# A nanobody against cytochrome c from Chitinophagia

The target is a cytochrome c from Chitinophagia, possibly a single domain of the protein, and the binder is a 117-residue nanobody. All structures here are computed, and every verdict on binding comes from a prediction of the interface, not from a measurement.

Target sequence: MQKAPFKLLSLFLTAFLFCSIQSNAQNMQKGKKIYETRCLACHQADGGGVPNMNAPLDGASNVVGNDIARLVRVIRNGYNERVALDGFYYSNAMTASPDLKDNELADLLTYIRNSWSNKASAINVAQVQAAKKKK

Starting nanobody: DVQLVESGGGVVQPGGSLRLSCVASGYTSGIRNAGWYRQAPGKEREKVAHIYSSGNIIYADSAKGRFTISRDESKNTVYLQMNSLRPEDTAAYYCRAYDILLNREYWGQGTLVTVSS

Predicted starting complex, target first:
Amino acid sequence: MQKAPFKLLSLFLTAFLFCSIQSNAQNMQKGKKIYETRCLACHQADGGGVPNMNAPLDGASNVVGNDIARLVRVIRNGYNERVALDGFYYSNAMTASPDLKDNELADLLTYIRNSWSNKASAINVAQVQAAKKKK
Amino acid sequence: DVQLVESGGGVVQPGGSLRLSCVASGYTSGIRNAGWYRQAPGKEREKVAHIYSSGNIIYADSAKGRFTISRDESKNTVYLQMNSLRPEDTAAYYCRAYDILLNREYWGQGTLVTVSS
């Protein structure tokens, strides 16, 4: 009775990990399409932005950090002030996207936070909805 | 196949300078999105500097003011000029390039930098 099927336990753990990976991959694909439509022209395909004009998203502390409400607010409302980021300044206005649905914004944020060199938490709809209640 | 080869590492005294080079081969679009990482023994690999396709440049706080990243697209080469070197800069330095079209990153084998008196 000490010979529990080792393969059954291993298969169960492997299946659990694959489900999590597949869910993030699906959000990444949807988020990428939104990025290409809304963000690409300014933030570039490599998430590197443009010197003095458009802030980078790759490696940016305000992108990979925990202030999700700020990320939601900036994307929905836009931004029309010079921004200081990681010791640099960027002056172009960021166009508002108030028409993005909560699930689309979650997918977009998940893509940005996990593209290029970024490795941050995925964003779900509940987090986006919670951010709306804060302002 | 893309290959990245670093060179220029070595042993140098504190306060000295080294220039690292990273030559890309098999990269038909040229090396435009590339950077430098380092890993000291027992530490996690960390970004040092990166140059993006637009020319935007990012430095780690530890490198800012002392290190300069540059590229020469005609030679498919990215450089890291390291000045005012300190013992804590001792690490293996790795070149990383990102191919936007393939959505793939590539890594070099590393070049060792040792700063000691």

Residues are numbered sequentially along each chain, not by an antibody scheme. The starting design sits on a group of target loops. N33 in its CDR1 and S53 in its CDR2 hydrogen-bond to target D46. The rest of CDR2 spreads alongside: Y52 lies against target D46, G48 and D58, S54 and N56 meet the target stretch from G48 to P51, and I58 rests on target P56. From CDR3, Y98 leans on target W116, and I100 on target A45 and D46.

Candidate 1. R96->F exchanges a long, positive side chain in CDR3 for an aromatic ring. The arginine only grazes target W116 and S117. By the model, this candidate is far less likely to bind than the starting design, which remains the running best. No reliable placement on the target emerges. Such light contacts do not explain so large a drop, though the arginine may help shape CDR3 or offer polar groups that phenylalanine lacks.

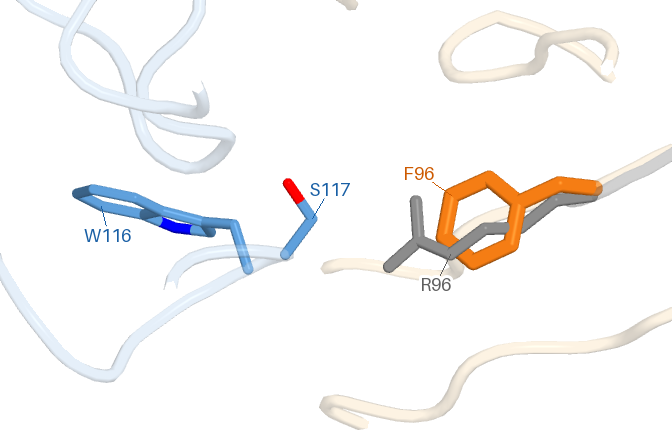
R96->F beside target W116 and S117, overlaid on the earlier pose, with the old side chain gray, the new one orange and target residues blue. Throughout, dashed lines are the polar contacts of just the one model drawn; a bond that most other predictions lack is treated as absent in the text.

Candidate 2. Y98->K, also in CDR3, replaces the tyrosine that lies against target W116. The model finds binding much less likely, and the substitution is dropped. The nanobody has no well-defined position. A flexible, charged lysine is probably a poor stand-in for a flat ring next to a tryptophan.

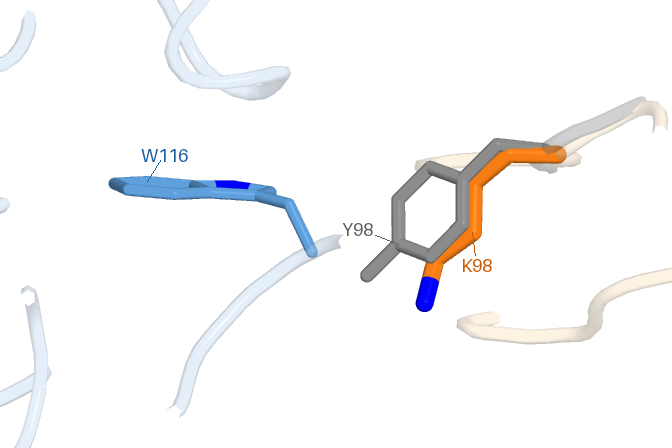
Y98->K with target W116.

Candidate 3. N33->T alters the CDR1 residue that both touches target D46 and hydrogen-bonds to it. The candidate is more likely to bind, by the model, and becomes the running best. Threonine keeps both interactions. Elsewhere, binder R96 gains a hydrogen bond to the backbone of target W116, while binder N56 loses its contact with target V50. The branched, less flexible threonine may hold its hydroxyl more steadily toward the aspartate.

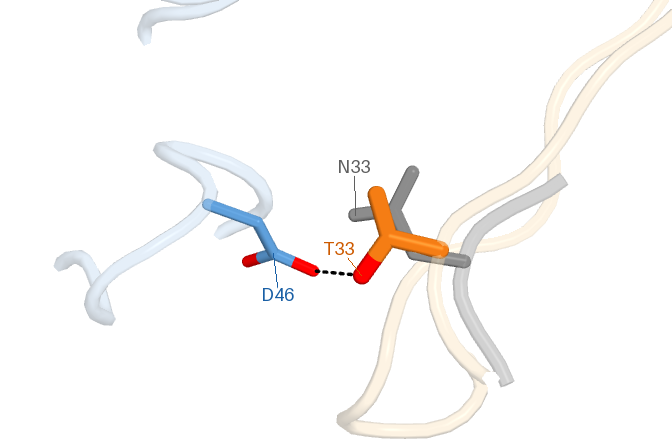
N33->T with target D46.

Candidate 4. T28->A trims a CDR1 threonine that has no lasting contact with the target. In the model, binding is about as likely as before, so T28 stays. Alanine makes no steady contact either, which suggests that this side chain contributes little.

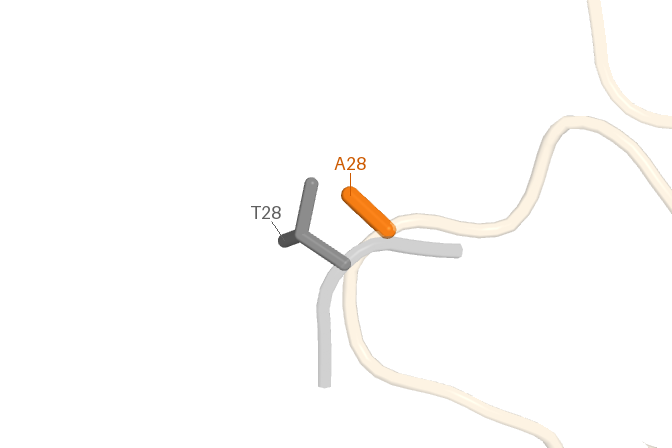
T28->A, with no target residue near enough to show.

Candidate 5. Y52->N and G55->F arrive together in CDR2. The tyrosine lies against target D46, G48 and D58 and hydrogen-bonds to D58, while the glycine just brushes target P51. The pair leaves the nanobody far less likely to bind, by the model, and neither is kept. The prediction settles on no clear arrangement. Losing the tyrosine ring could be responsible, as could adding bulk at the glycine, and this candidate cannot separate the two.

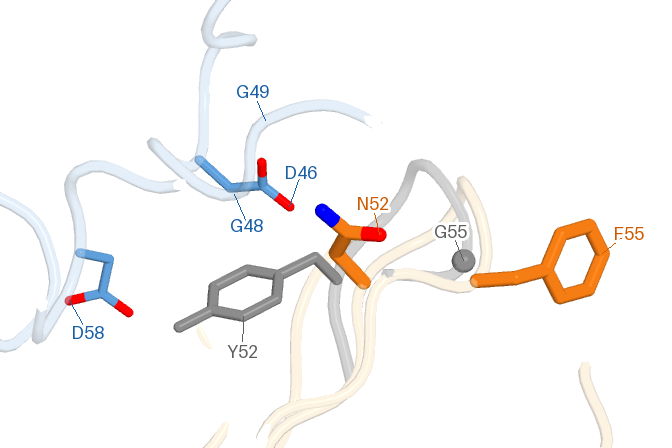
Y52->N and G55->F, overlaid on the earlier pose, with target D46, G48, G49 and D58.

Candidate 6. I58->T in CDR2 and I100->V in CDR3 each shorten an isoleucine. In the running best, I58 lightly touches target P56 and Y90, and I100 sits against target A45 and D46. The model rates this candidate more likely to bind, and both substitutions carry forward. V100 keeps the contacts with A45 and D46, T58 skims P56, and binder N56 regains target V50. Smaller side chains may let the loops settle more closely, but neither substitution can be credited alone.

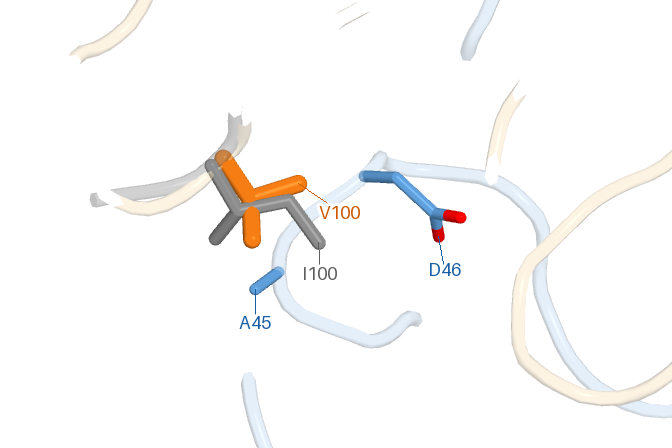
I100->V with target A45 and D46.

Candidate 7. T33->K puts a positive charge in place of the threonine that contacts and hydrogen-bonds to target D46. Binding becomes much less likely in the model, and T33 is retained. No dependable complex is predicted. Although lysine can pair with aspartate, it is probably too long for a spot that binder Y52, S53 and V100 also crowd around.

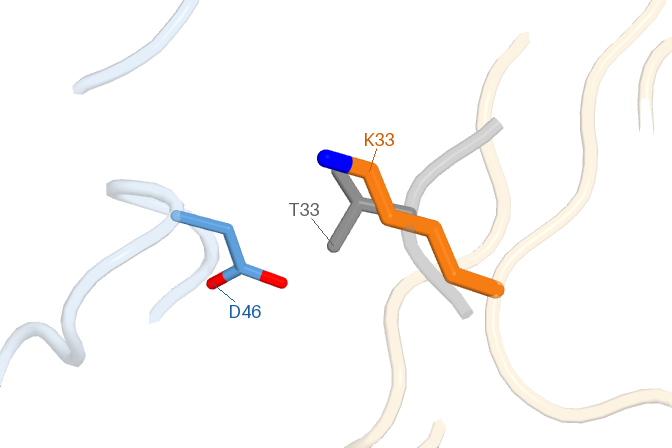
T33->K with target D46.

Candidate 8. Y52->G removes the side chain that spans target D46, G48 and D58, where tyrosine hydrogen-bonds to both the side chain and backbone of D58. By the model, the candidate is far less likely to bind, and the running best stands. Its placement is unresolved. Glycine offers neither the ring nor the hydroxyl, and it presumably leaves a hollow in the middle of the interface.

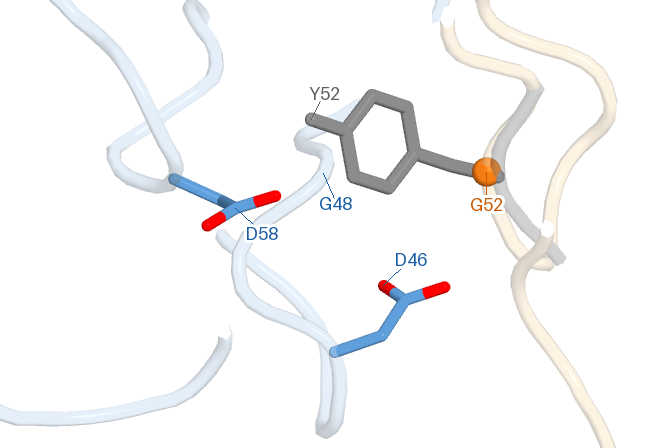
Y52->G, overlaid on the earlier pose, with target D46, G48 and D58.

Candidate 9. I31->L moves the branch point of a CDR1 side chain that makes no regular contact with the target. The modelled likelihood of binding is essentially unchanged, and I31 stays. Leucine also remains clear of the target, so a similar hydrophobic residue seems to serve equally well.

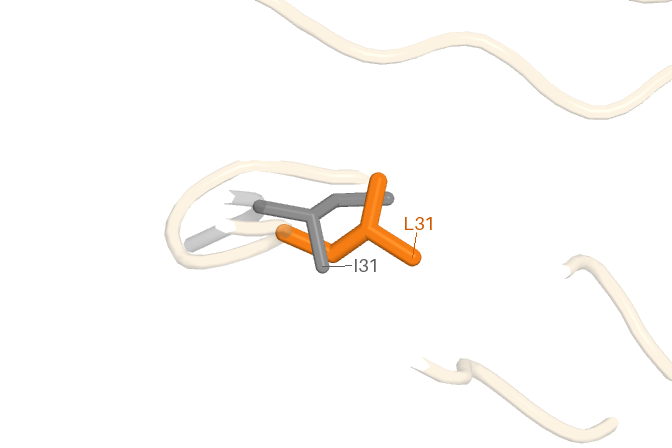
I31->L, with no target residue within drawing range.

Candidate 10. Y52->R offers a positive side chain where the tyrosine covers target D46, G48 and D58 and hydrogen-bonds to D58. The model judges this far less likely to bind, so the tyrosine remains. Again the nanobody finds no convincing position, despite the nearby aspartates. Taken with the glycine and the paired asparagine substitution, this suggests that the site needs the shape and hydroxyl of tyrosine, and that opposite charge is no replacement.

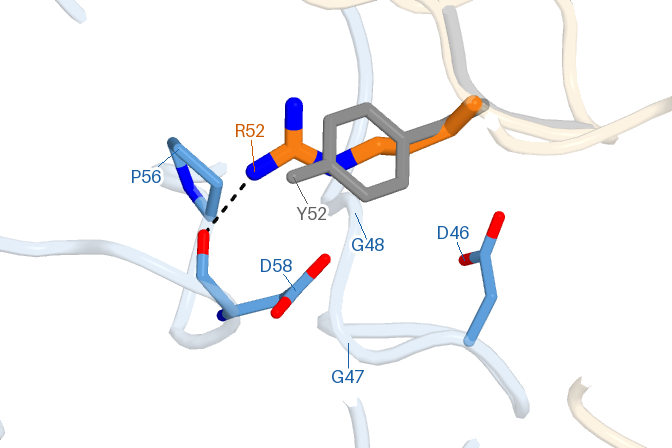
Y52->R with target D46, G47, G48, P56 and D58.

Candidate 11. T33->N restores the original CDR1 residue, now alongside T58 and V100. The threonine it replaces rests on target D46 and hydrogen-bonds to it. The result is much less likely to bind, by the model, and the reversal is discarded. Asparagine keeps the hydrogen bond but no longer fits closely against D46. Across threonine, asparagine and lysine, the compact hydroxyl-bearing residue appears to fit best, although the contacts only partly account for the size of this drop.

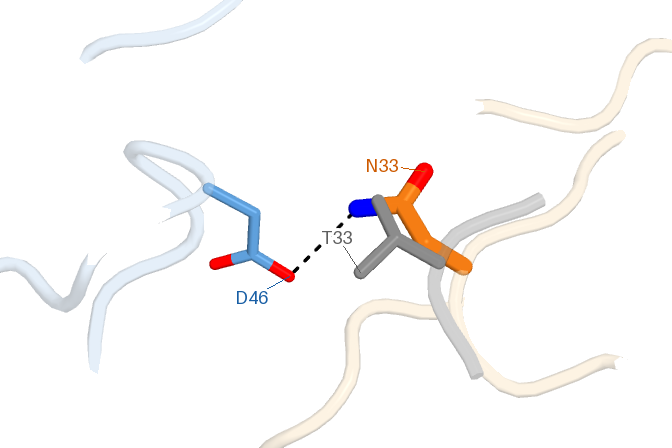
T33->N with target D46.

Candidate 12. S54->A takes the hydroxyl off a CDR2 serine that hydrogen-bonds to the backbone of target G49 and touches target V50. In the model, the chance of binding falls sharply, and S54 is kept. The nanobody adopts a different pose, with A54 against target G48 and P56. The serine's hydrogen bond probably helps hold CDR2 in register along the glycine-rich target loop.

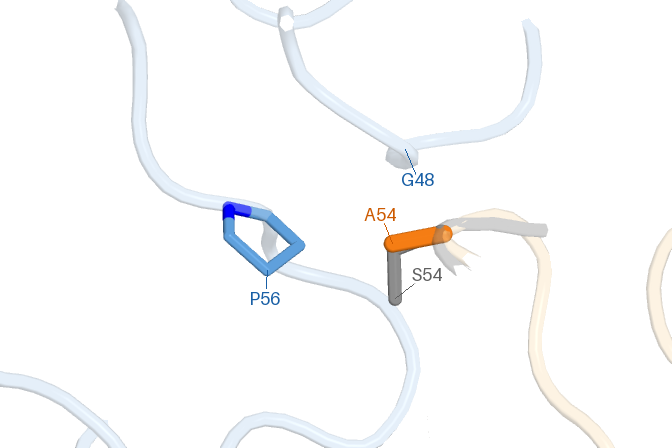
S54->A with target G48 and P56, the previous binder overlaid on the new pose.

Candidate 13. I57->K makes a hydrophobic CDR2 position charged. The isoleucine has only glancing contact with target F88. This candidate is more likely to bind, by the model, and takes over as the running best. K57 lightly touches target F88 and Y90, while binder H50 gains a hydrogen bond to target D58 and binder Y59 comes to rest on F88. The lysine forms no salt bridge with the target, so the benefit may be indirect, through a small adjustment of its neighbours.

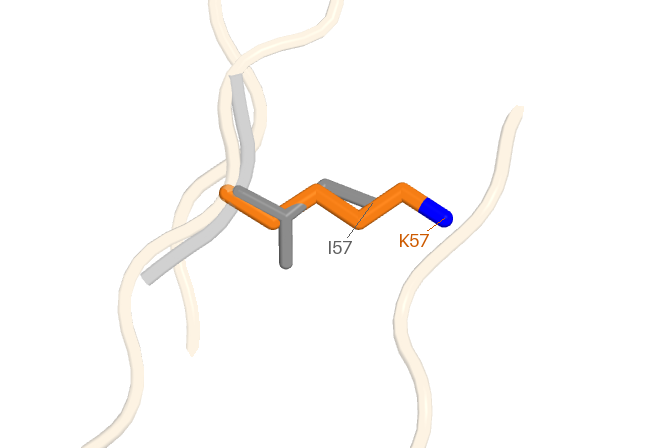
I57->K, with no target residue close enough to draw.

Candidate 14. G30->L adds a bulky side chain to a CDR1 glycine that has no persistent target contact. The model makes it less likely to bind, and G30 stays. Leucine does not engage the target either. Binder K47 gains a salt bridge with target D58 and a hydrogen bond to target S117, but binder H50 loses its hydrogen bond to D58. Replacing glycine may restrict the CDR1 backbone and shift the fit, at a cost that the new salt bridge does not cover.

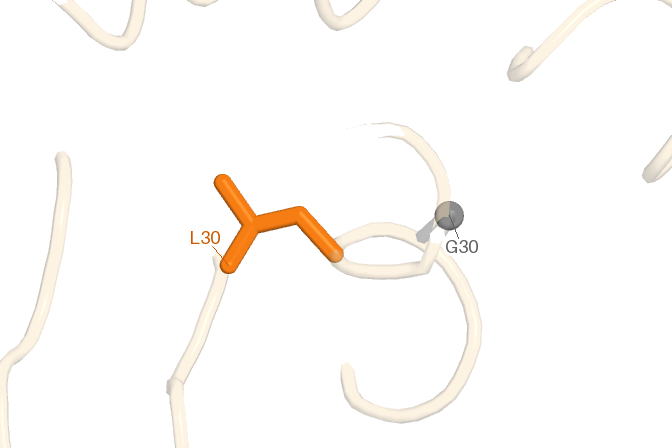
G30->L, with the previous binder overlaid on the new pose and no target residue near enough to show.

Candidate 15. T28->A and G30->L are combined, both at CDR1 positions without steady target contact. Together they are less likely to bind than the running best, by the model, and are set aside. Neither new residue holds a contact, and the bond from binder H50 to target D58 disappears again. Since T28->A was neutral on an earlier design and G30->L does similar harm alone, the leucine is the likelier cause.

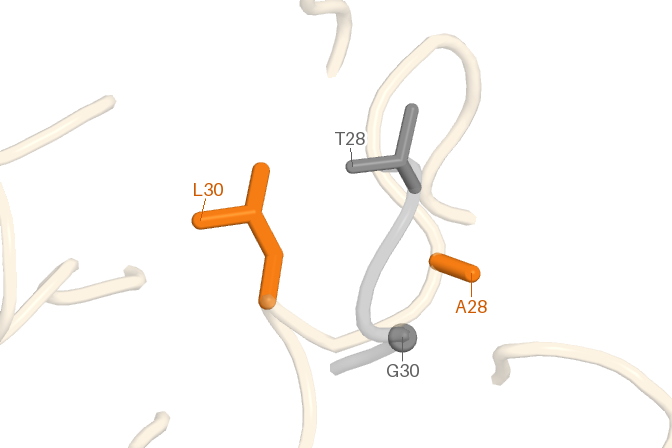
T28->A and G30->L, with the previous binder overlaid on the new pose and no target residue in range.

Candidate 16. G55->L enlarges the CDR2 glycine that just reaches target P51. By the model, binding is far less likely, and the glycine is kept. The complex has no trustworthy predicted arrangement. Glycine may allow a tight turn between binder S54 and N56, or simply leave room for P51. Either reading also fits the candidate that carried phenylalanine here.

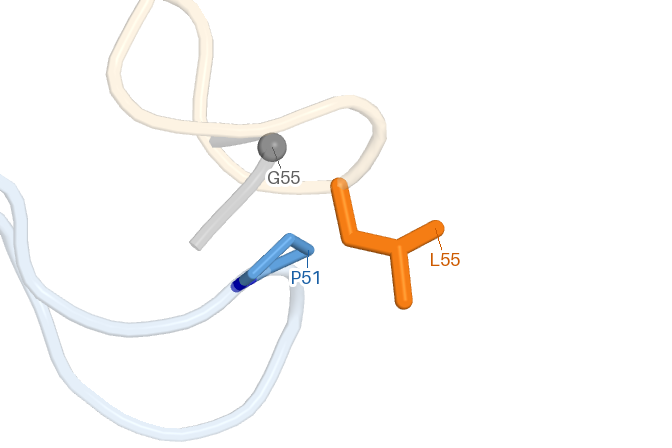
G55->L, overlaid on the earlier pose, with target P51.

The overall best is candidate 13, which carries N33->T, I57->K, I58->T and I100->V. The model rates it far more likely to bind than the starting design, with moderate confidence in the interface.

Final nanobody: DVQLVESGGGVVQPGGSLRLSCVASGYTSGIRTAGWYRQAPGKEREKVAHIYSSGNKTYADSAKGRFTISRDESKNTVYLQMNSLRPEDTAAYYCRAYDVLLNREYWGQGTLVTVSS

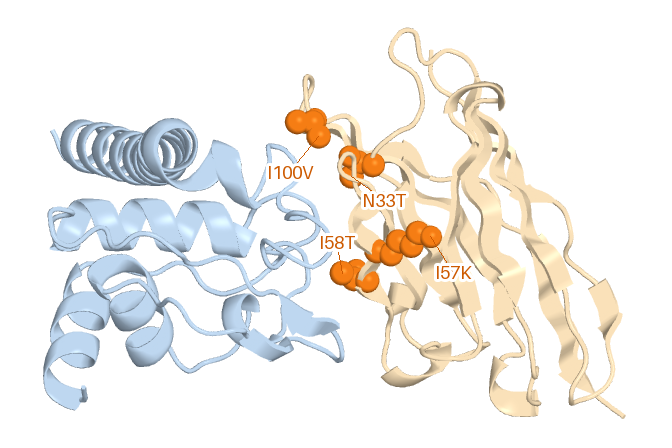
The final complex, with the target pale blue, the binder pale orange and the side chains that differ from the start as orange spheres.

For this target, the predictions favor a close fit of small polar residues and tyrosines against its loops. Target D46 is best met by hydroxyls from binder T33 and S53, with the small hydrophobic V100 beside it. Binder Y52 spans target D46, G48 and D58, and H50 adds a hydrogen bond to D58. Binder S54 and N56 bond to the backbone of target G49 and G48, with glycine preferred at position 55. At target W116, the favored partners are the ring of Y98 and the long polar R96. Around the edge, binder T58 meets target P56, Y59 meets F88 and K64 bonds to the backbone of D86, while lysine is preferred to isoleucine at binder position 57.

The predictions argue against putting long positive side chains at binder positions 33 or 52 just because aspartates are near. They also disfavor giving up Y52, Y98, R96 or the S54 hydroxyl, and adding bulk at G30 or G55. The mild changes tried at binder positions 28 and 31 make little predicted difference.